# Editing an antibody against an OmpR family regulator

Let's begin with an arginine. It sits on a helix of our target, a DNA-binding response regulator of the OmpR family, where aromatic side chains of our starting antibody Fv gather around it.

The target: MPYTILVADDEPAIRTMLEVILSADGHEIVAVPDGKAALDYLRDHTPDVMLLDIKMPHMDGFEICSRVKRVKRLRDTPVLLLTGFDDDQTRDHAKLVGADDIVYKPLSGKNLRGRVNQLVAARRP

The starting antibody: VH: QVQLVQSGAEVKKPGASVKVSCKAFGYNFIFSAIHWVRQAPGQGLEWVGWISARSGGANYAQKFQGRVTMTRDTSISTAYMELSRLRSDDTAVYYCARITVLPDVKHIWGQGTMVTVSS VL: DIQMTQSPSSVSASVGDRVTIACRASESISDFLNWYQQRPGKAPQLLIYAASNLESGVPSRFSGSGSGTDFTLTINSLQPEDFATYYCQQNFSPLYTFGGGTKLEIK

Co-folded model of the target and the binder:
Amino acid sequence: MPYTILVADDEPAIRTMLEVILSADGHEIVAVPDGKAALDYLRDHTPDVMLLDIKMPHMDGFEICSRVKRVKRLRDTPVLLLTGFDDDQTRDHAKLVGADDIVYKPLSGKNLRGRVNQLVAARRP
Amino acid sequence: QVQLVQSGAEVKKPGASVKVSCKAFGYNFIFSAIHWVRQAPGQGLEWVGWISARSGGANYAQKFQGRVTMTRDTSISTAYMELSRLRSDDTAVYYCARITVLPDVKHIWGQGTMVTVSS
Amino acid sequence: DIQMTQSPSSVSASVGDRVTIACRASESISDFLNWYQQRPGKAPQLLIYAASNLESGVPSRFSGSGSGTDFTLTINSLQPEDFATYYCQQNFSPLYTFGGGTKLEIK
């Protein structure tokens, strides 16, 4: 059974690239352009994994992650944060909000699929 | 130790602007948003907007869109709310607050700033 | 903006009573609902987050329930310090909104 992956990133080229990378394993990709659209989707759906860009308009990936980790329906869904910055403040913030992983841009397709598959496999049905 | 300290009370005439400051102490300012909430005398709480301390991006309640501007200065851990074209029904206590969904991070409210708009 | 409607707007009750306060959202907000208590002359204090979770230090006589559009705050065995105004607040949207409040008064 294919998994559903929510992808939120405000850059259209990044969304397209993430769809191509992650669809290679046969999963269903729901790609949204910002945090508001991500929360609108999450109102009625529970994806199997979330990939959230940190820098987005309205609601950044930190804010979304912290929210979903406090809601019973969503808190067990793995969250992977995407960022172009590897610094101590970003890592500390990611830990604080309960992110399951961080991936640094530019993205490696093989590496990203591997991390997603590990997160999904660790989350039993 | 952790607190939000606001600027003092303001008396303004209709049509003027007011800028309220909110200085944070005792925590890493960029990890939490600052919200602004007002309460007119004898009335309920009304959310005005919030600003990301990290990015400076702000979200405003539709009622205040076009009249409110929120900014911050991370070097002094201070957030600001400016409300323009004041009316008598803008008379209220204005609170800044760390309203957060973060685990183990408590909400903190500033002491409030009374803004009185009268002719 | 998502509108939050509280009922009743006020309630009179005695120490020891059970009180239930309702909050309805104009659209589904899943579990993204907070409850606040505001005592006279004080800033609001968080009681309940994510619809049903008690904030640290809040007495167990407070409980929250609901999801989607309909939410309830329940106070079992009222104490003198519980006479205050209670607000629901949605944090689903980037544009937060409060309910109109429910004033709980001594009978």
């Amino acid at each position: 059974m294919p998994y559903t992956i929510l992808v939120a990133d405000d850059e259209p080229a990044i969304r397209t690239m993430l769809e191509v990378i992650l669809s290679a394993d046969g999963h269903e990709i729901v790609a949204v352009p910002d945090g508001k659209a991500a929360l609108d989707y999450l109102r009625d759906h529970t994806p199997d994994v979330m990939l959230l860009d940190i820098k987005m308009p309205h609601m950044d990936g930190f804010e979304i992650c912290s929210r979903v980790k406090r809601v019973k329906r969503l808190r067990d869904t793995p969250v992977l944060l995407l960022t172009g910055f590897d610094d101590d403040q970003t890592r500390d913030h990611a830990k604080l909000v309960g992110a399951d992983d961080i991936v640094y841009k530019p993205l490696s397709g093989k590496n990203l699929r591997g991390r997603v598959n590990q997160l999904v496999a660790a989350r039993r049905p | 130790q952790v607190q939000l300290v606001q600027s003092g009370a303001e008396v303004k005439k209709p049509g003027a602007s007011v800028k309220v400051s909110c200085k944070a102490f005792g925590y890493n300012f960029i990890f939490s948003a600052i919200h602004w909430v007002r309460q007119a005398p004898g009335q309920g709480l009304e959310w005005v907007g919030w600003i990301s301390a990290r990015s400076g991006g702000a979200n405003y309640a539709q009622k205040f869109q076009g009249r409110v501007t929120m900014t911050r200065d991370t070097s002094i851990s201070t957030a600001y709310m400016e409300l323009s074209r004041l009316r008598s029904d803008d008379t209220a206590v204005y609170y800044c607050a760390r309203i957060t969904v973060l685990p183990d991070v408590k909400h903190i409210w500033g002491q409030g700033t009374m803004v009185t708009v009268s002719s | 903006d998502i509108q939050m409607t509280q009922s009743p707007s006020s309630v009179s009750a005695s120490v020891g009573d059970r009180v239930t306060i309702a909050c309805r959202a104009s659209e589904s907000i899943s579990d993204f609902l907070n409850w606040y208590q505001q005592r006279p002359g004080k800033a609001p204090q968080l009681l309940i987050y994510a619809a049903s979770n008690l904030e640290s230090g809040v007495p167990s006589r407070f409980s929250g329930s609901g999801s989607g559009t309909d939410f309830t705050l329940t106070i079992n065995s009222l104490q003198p310090e519980d006479f205050a105004t209670y607000y629901c607040q949605q944090n689903f949207s980037p544009l937060y909104t409060f309910g109109g409040g429910t004033k709980l008064e001594i009978k």

Every structure and binding effect here is computed, not measured. Antibody residues carry H: or L: for heavy or light chain, target residues have no prefix, and numbering is sequential along each chain.

Our arginine is R67. With R43, R70 and R73, it forms a positively charged surface, largely facing the light chain. Each round edits the baseline, our best design so far.

## Round 1: H:P103->E/L:F32->V

Once we make H:P103->E/L:F32->V, the antibody is predicted to bind far more loosely. H:P103 in CDR-H3 only grazes R70 and L96, while L:F32 in CDR-L1 rests against R67 and V71. The variant has no reliable pose. Losing the ring or the proline's rigidity could matter, but we can't separate them.

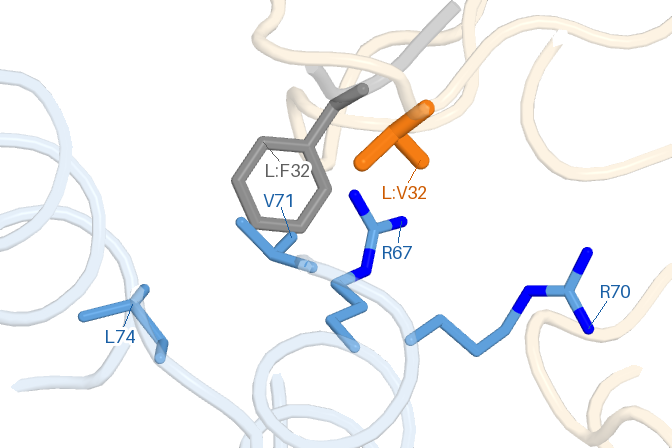
L:F32->V near R67, R70 and V71, with the old side chain gray, the new one orange and target residues blue. Dashes in these pictures mark polar contacts in a single prediction; the description keeps to bonds found in a majority of the models.

## Round 2: L:F92->E

Computed against the baseline, L:F92->E is strongly negative for binding. This CDR-L3 phenylalanine lies against L39 and R43. Glutamate might seem a natural partner for arginine, but no convincing complex emerges, perhaps because this spot needs a nonpolar surface.

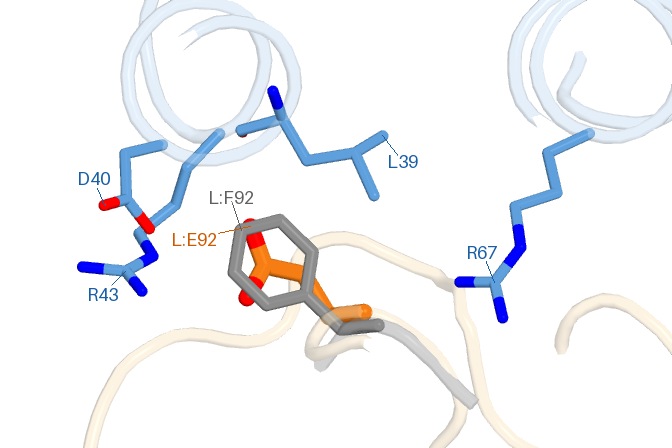
L:F92->E, superimposed on the earlier pose, near L39 and R43.

## Round 3: L:F92->L

With L:F92->L, the antibody likely ranks far below the baseline. Leucine keeps the nonpolar character that phenylalanine offers L39 and R43, yet in this background the model cannot settle on a pose. We have no new contacts to explain why.

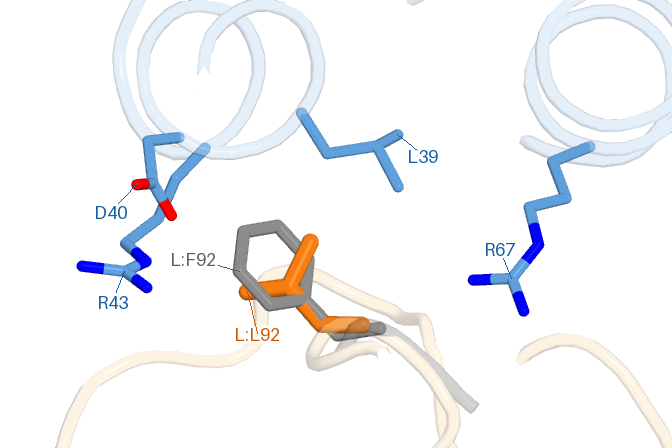
L:F92->L beside L39 and R43, overlaid on the earlier pose.

## Round 4: L:D31->W/L:N91->A

Introducing L:D31->W/L:N91->A sharply decreases predicted affinity. L:D31 in CDR-L1 touches V71, and L:N91 in CDR-L3 makes a backbone hydrogen bond to R67. The variant's placement is uncertain. Added bulk, lost negative charge or an altered loop could each contribute.

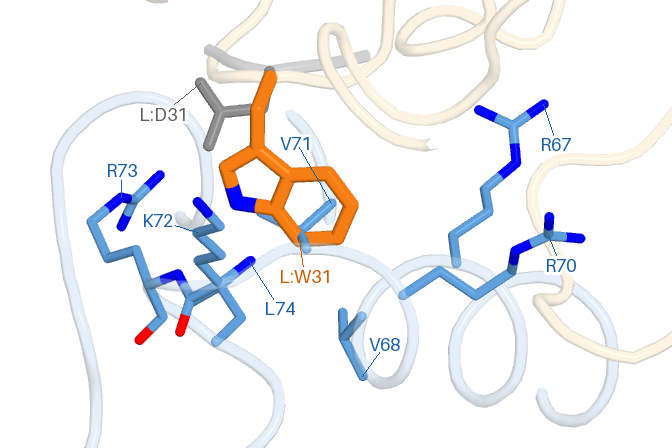
L:D31->W, placed on the earlier pose, near R70, V71 and R73.

## Round 5: H:G57->Y/L:P94->I

Here's the takeaway for H:G57->Y/L:P94->I: predicted binding improves. In CDR-H2, glycine makes no lasting contact, whereas tyrosine lies against P57 and H58. In CDR-L3, isoleucine keeps proline's contact with M59 and also reaches K36. Next door, L:S93 gains a backbone hydrogen bond to R67.

Both larger side chains plausibly cover unused surface, though neither earns the credit alone. We carry both forward.

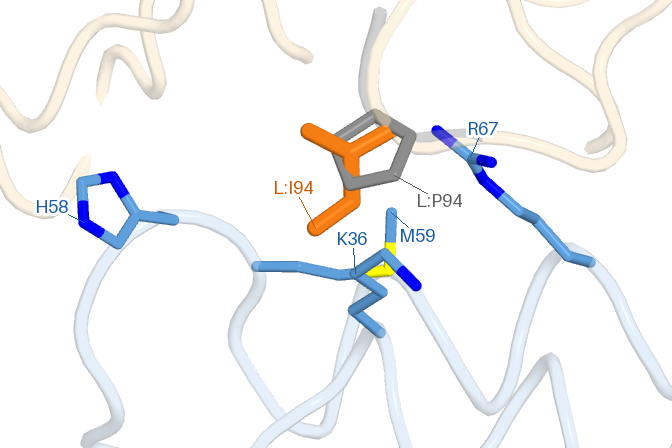
L:P94->I beside K36, H58 and M59.

## Round 6: L:A50->R

Next comes L:A50->R, whose modelled binding is far weaker than the new baseline's. The small CDR-L2 alanine just brushes R70. We get no trustworthy pose for arginine, but a long, positive side chain could crowd and repel R70.

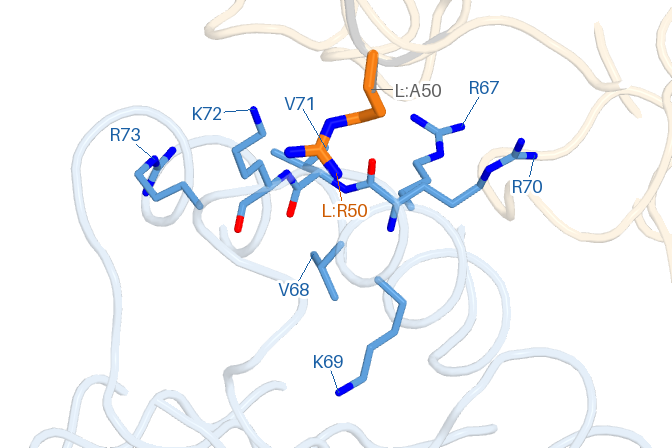
L:A50->R, mapped onto the earlier pose, near R67, R70 and R73.

## Round 7: H:Y57->V/L:I94->M

Once H:Y57->V/L:I94->M is in place, the antibody is expected to bind more loosely. Valine loses P57 and scarcely reaches H58. Methionine keeps M59 but trades K36 for H58, and elsewhere H:F31 loses Q89. Reduced packing probably explains the decline, with each edit's share unknown.

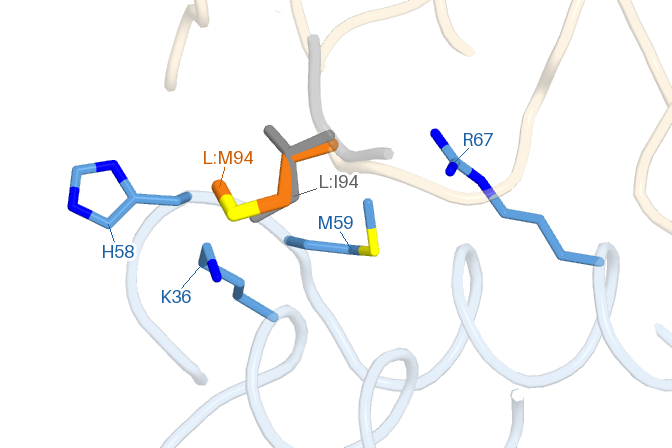
L:I94->M among K36, H58 and M59.

## Round 8: L:F92->Y

We compute L:F92->Y against the baseline, and the outcome is heavily negative for binding. By now, L:F92 has a backbone hydrogen bond to R67 alongside its contacts with L39 and R43. Tyrosine adds only a hydroxyl, yet yields no dependable pose, suggesting little tolerance for extra length or polarity.

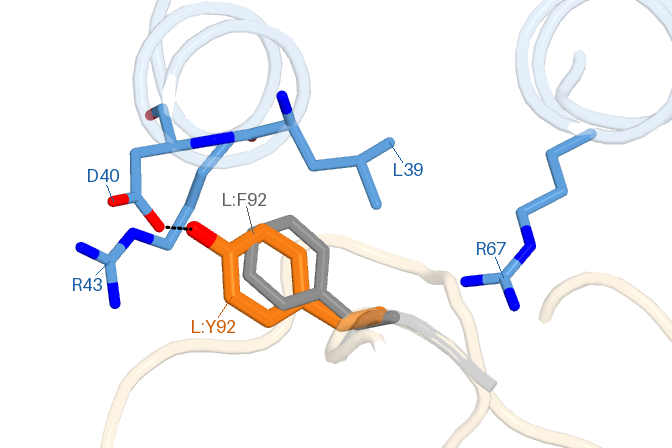
L:F92->Y near L39, R43 and R67.

## Round 9: H:F31->H/H:W50->K

With H:F31->H/H:W50->K, the antibody likely falls far below the baseline as a binder. H:F31 in CDR-H1 spreads across Q89, D92, H93 and L96, while H:W50 in CDR-H2 covers M59 and E63. The variant cannot be placed with confidence. More polar side chains may spoil either patch, or both.

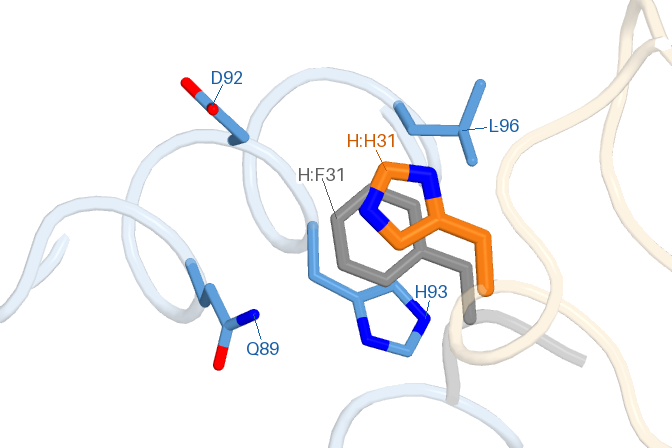
H:F31->H beside Q89, D92, H93 and L96.

## Round 10: L:F92->E

Introducing L:F92->E into the current baseline greatly decreases predicted affinity, as it does in the starting design. Again no clear pose replaces the ring's contacts with L39 and R43. A nearby arginine apparently isn't enough to make an acid welcome.

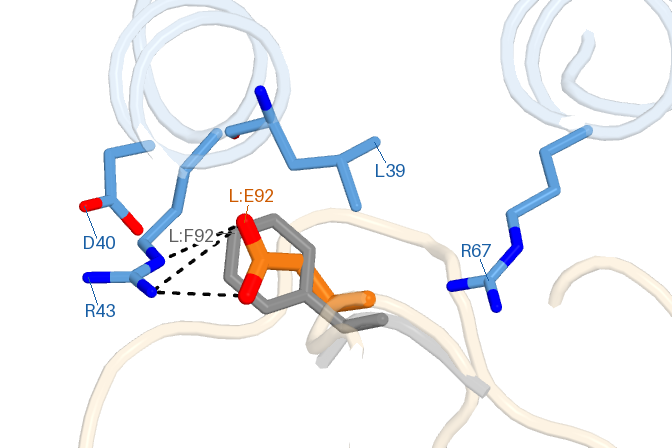
L:F92->E with L39, D40 and R43.

## Round 11: L:F32->L

The takeaway for L:F32->L is that predicted binding holds roughly steady. Leucine keeps R67 and V71 and exchanges L74 for R70, while L:S30 loses its hydrogen bond to R73. An aromatic ring seems dispensable here, but with no clear gain, phenylalanine stays.

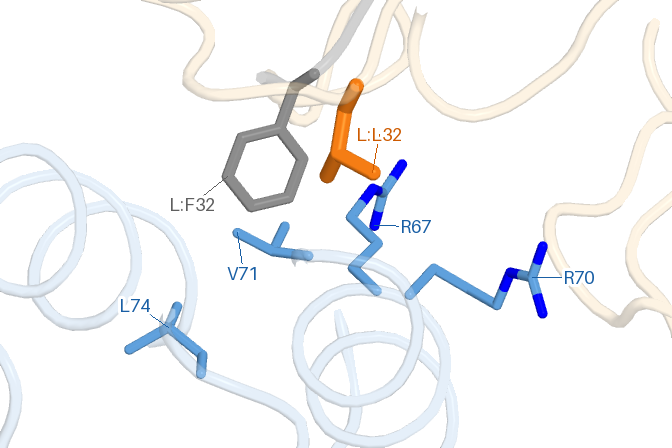
L:F32->L among R67, R70, V71 and L74.

## Round 12: H:L102->D

Now we assess H:L102->D, and its computed binding is much weaker than the baseline's. This CDR-H3 leucine nestles against S66 and V97, whereas aspartate merely skims L96. A short, charged side chain probably suits this largely nonpolar patch poorly.

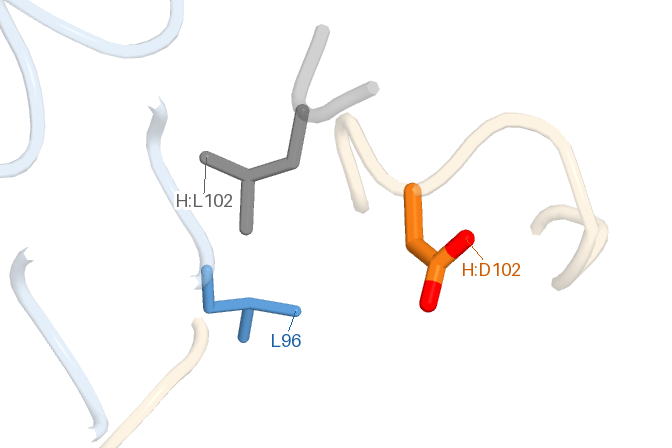
H:L102->D near L96, with the old binder overlaid on the new pose.

## Round 13: L:F92->L

Once L:F92->L enters the current baseline, the antibody is predicted to bind more tightly, and we keep the edit. Leucine retains L39 and R43 but loses the backbone hydrogen bond to R67, so the contacts don't explain the gain.

Remember that this same edit fares very badly in round 3. The backgrounds differ only by H:G57->Y/L:P94->I. Perhaps replacing the nearby proline lets the loop seat leucine differently, or the added contacts steady the complex.

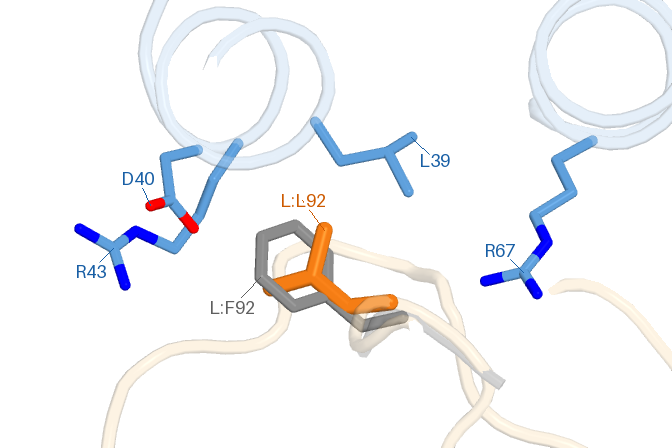
L:F92->L next to L39, R43 and R67.

## Round 14: L:S30->Q

Computed against this updated baseline, L:S30->Q is negative for binding. The CDR-L1 serine touches R43 and hydrogen-bonds to R73, while glutamine makes only glancing contact with R43, V71 and R73. Elsewhere, H:F31 loses Q89, L:F32 loses L74, and L:E55 loses a salt bridge to R70. The longer side chain may nudge the whole interface.

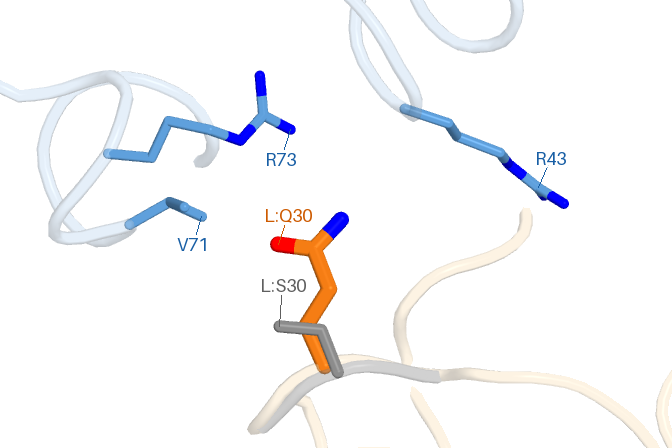
L:S30->Q near R43, V71 and R73, with the old binder superimposed on the new pose.

## Round 15: L:N91->D

With L:N91->D, the antibody likely ranks above the baseline as a binder. Aspartate, nearly the same shape as asparagine, preserves the backbone hydrogen bond to R67 and adds a salt bridge to R70. That apparently outweighs H:L102 losing L96, and both L:Y49 and L:E55 losing their interactions with R70. We keep it.

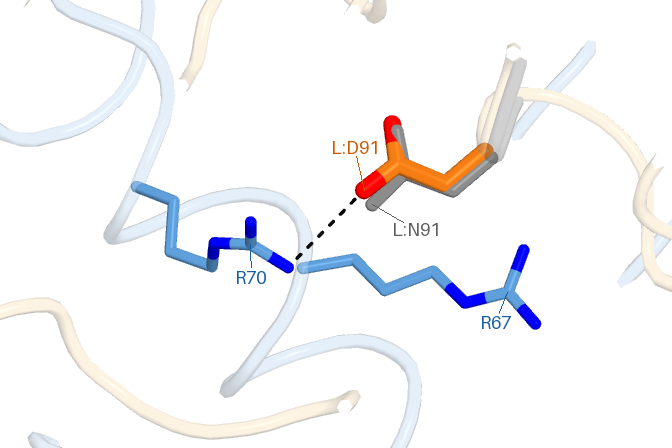
L:N91->D beside R67 and R70.

## H:G57->Y/L:N91->D/L:F92->L/L:P94->I together

These four edits give our best design, which has a confidently modelled interface and is predicted to bind far better than the start.

Its sequence: VH: QVQLVQSGAEVKKPGASVKVSCKAFGYNFIFSAIHWVRQAPGQGLEWVGWISARSGYANYAQKFQGRVTMTRDTSISTAYMELSRLRSDDTAVYYCARITVLPDVKHIWGQGTMVTVSS VL: DIQMTQSPSSVSASVGDRVTIACRASESISDFLNWYQQRPGKAPQLLIYAASNLESGVPSRFSGSGSGTDFTLTINSLQPEDFATYYCQQDLSILYTFGGGTKLEIK

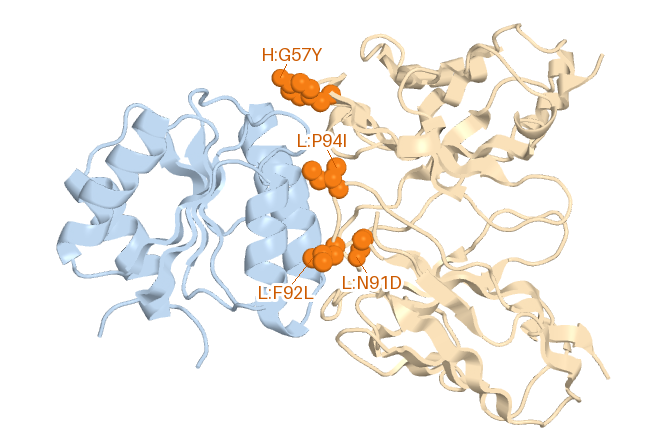
The final complex, with the target pale blue, the binder pale orange and the side chains changed from the start as orange spheres.

So what does this target want? On the heavy chain, the predictions favor broad aromatic surfaces: H:F31 along the helix from Q89 to L96, H:W50 over M59 and E63, and H:Y57 against P57 and H58. They also favor nonpolar H:L102 beside V97.

On the light chain, they favor acidic L:D91 paired with R70, small, polar L:S30 facing R73, and phenylalanine or leucine at L:32 against R67 and V71. They also prefer L:I94 against K36 and M59, with L:L92 against R43, although that leucine helps only in the background carrying H:Y57 and L:I94.

They argue against arginine at L:50, glutamine at L:30, aspartate at H:102, and glutamate or tyrosine at L:92. Even on this arginine-rich target, added negative charge is predicted to help only where it replaces a polar side chain of similar shape, leaving the large nonpolar side chains in place.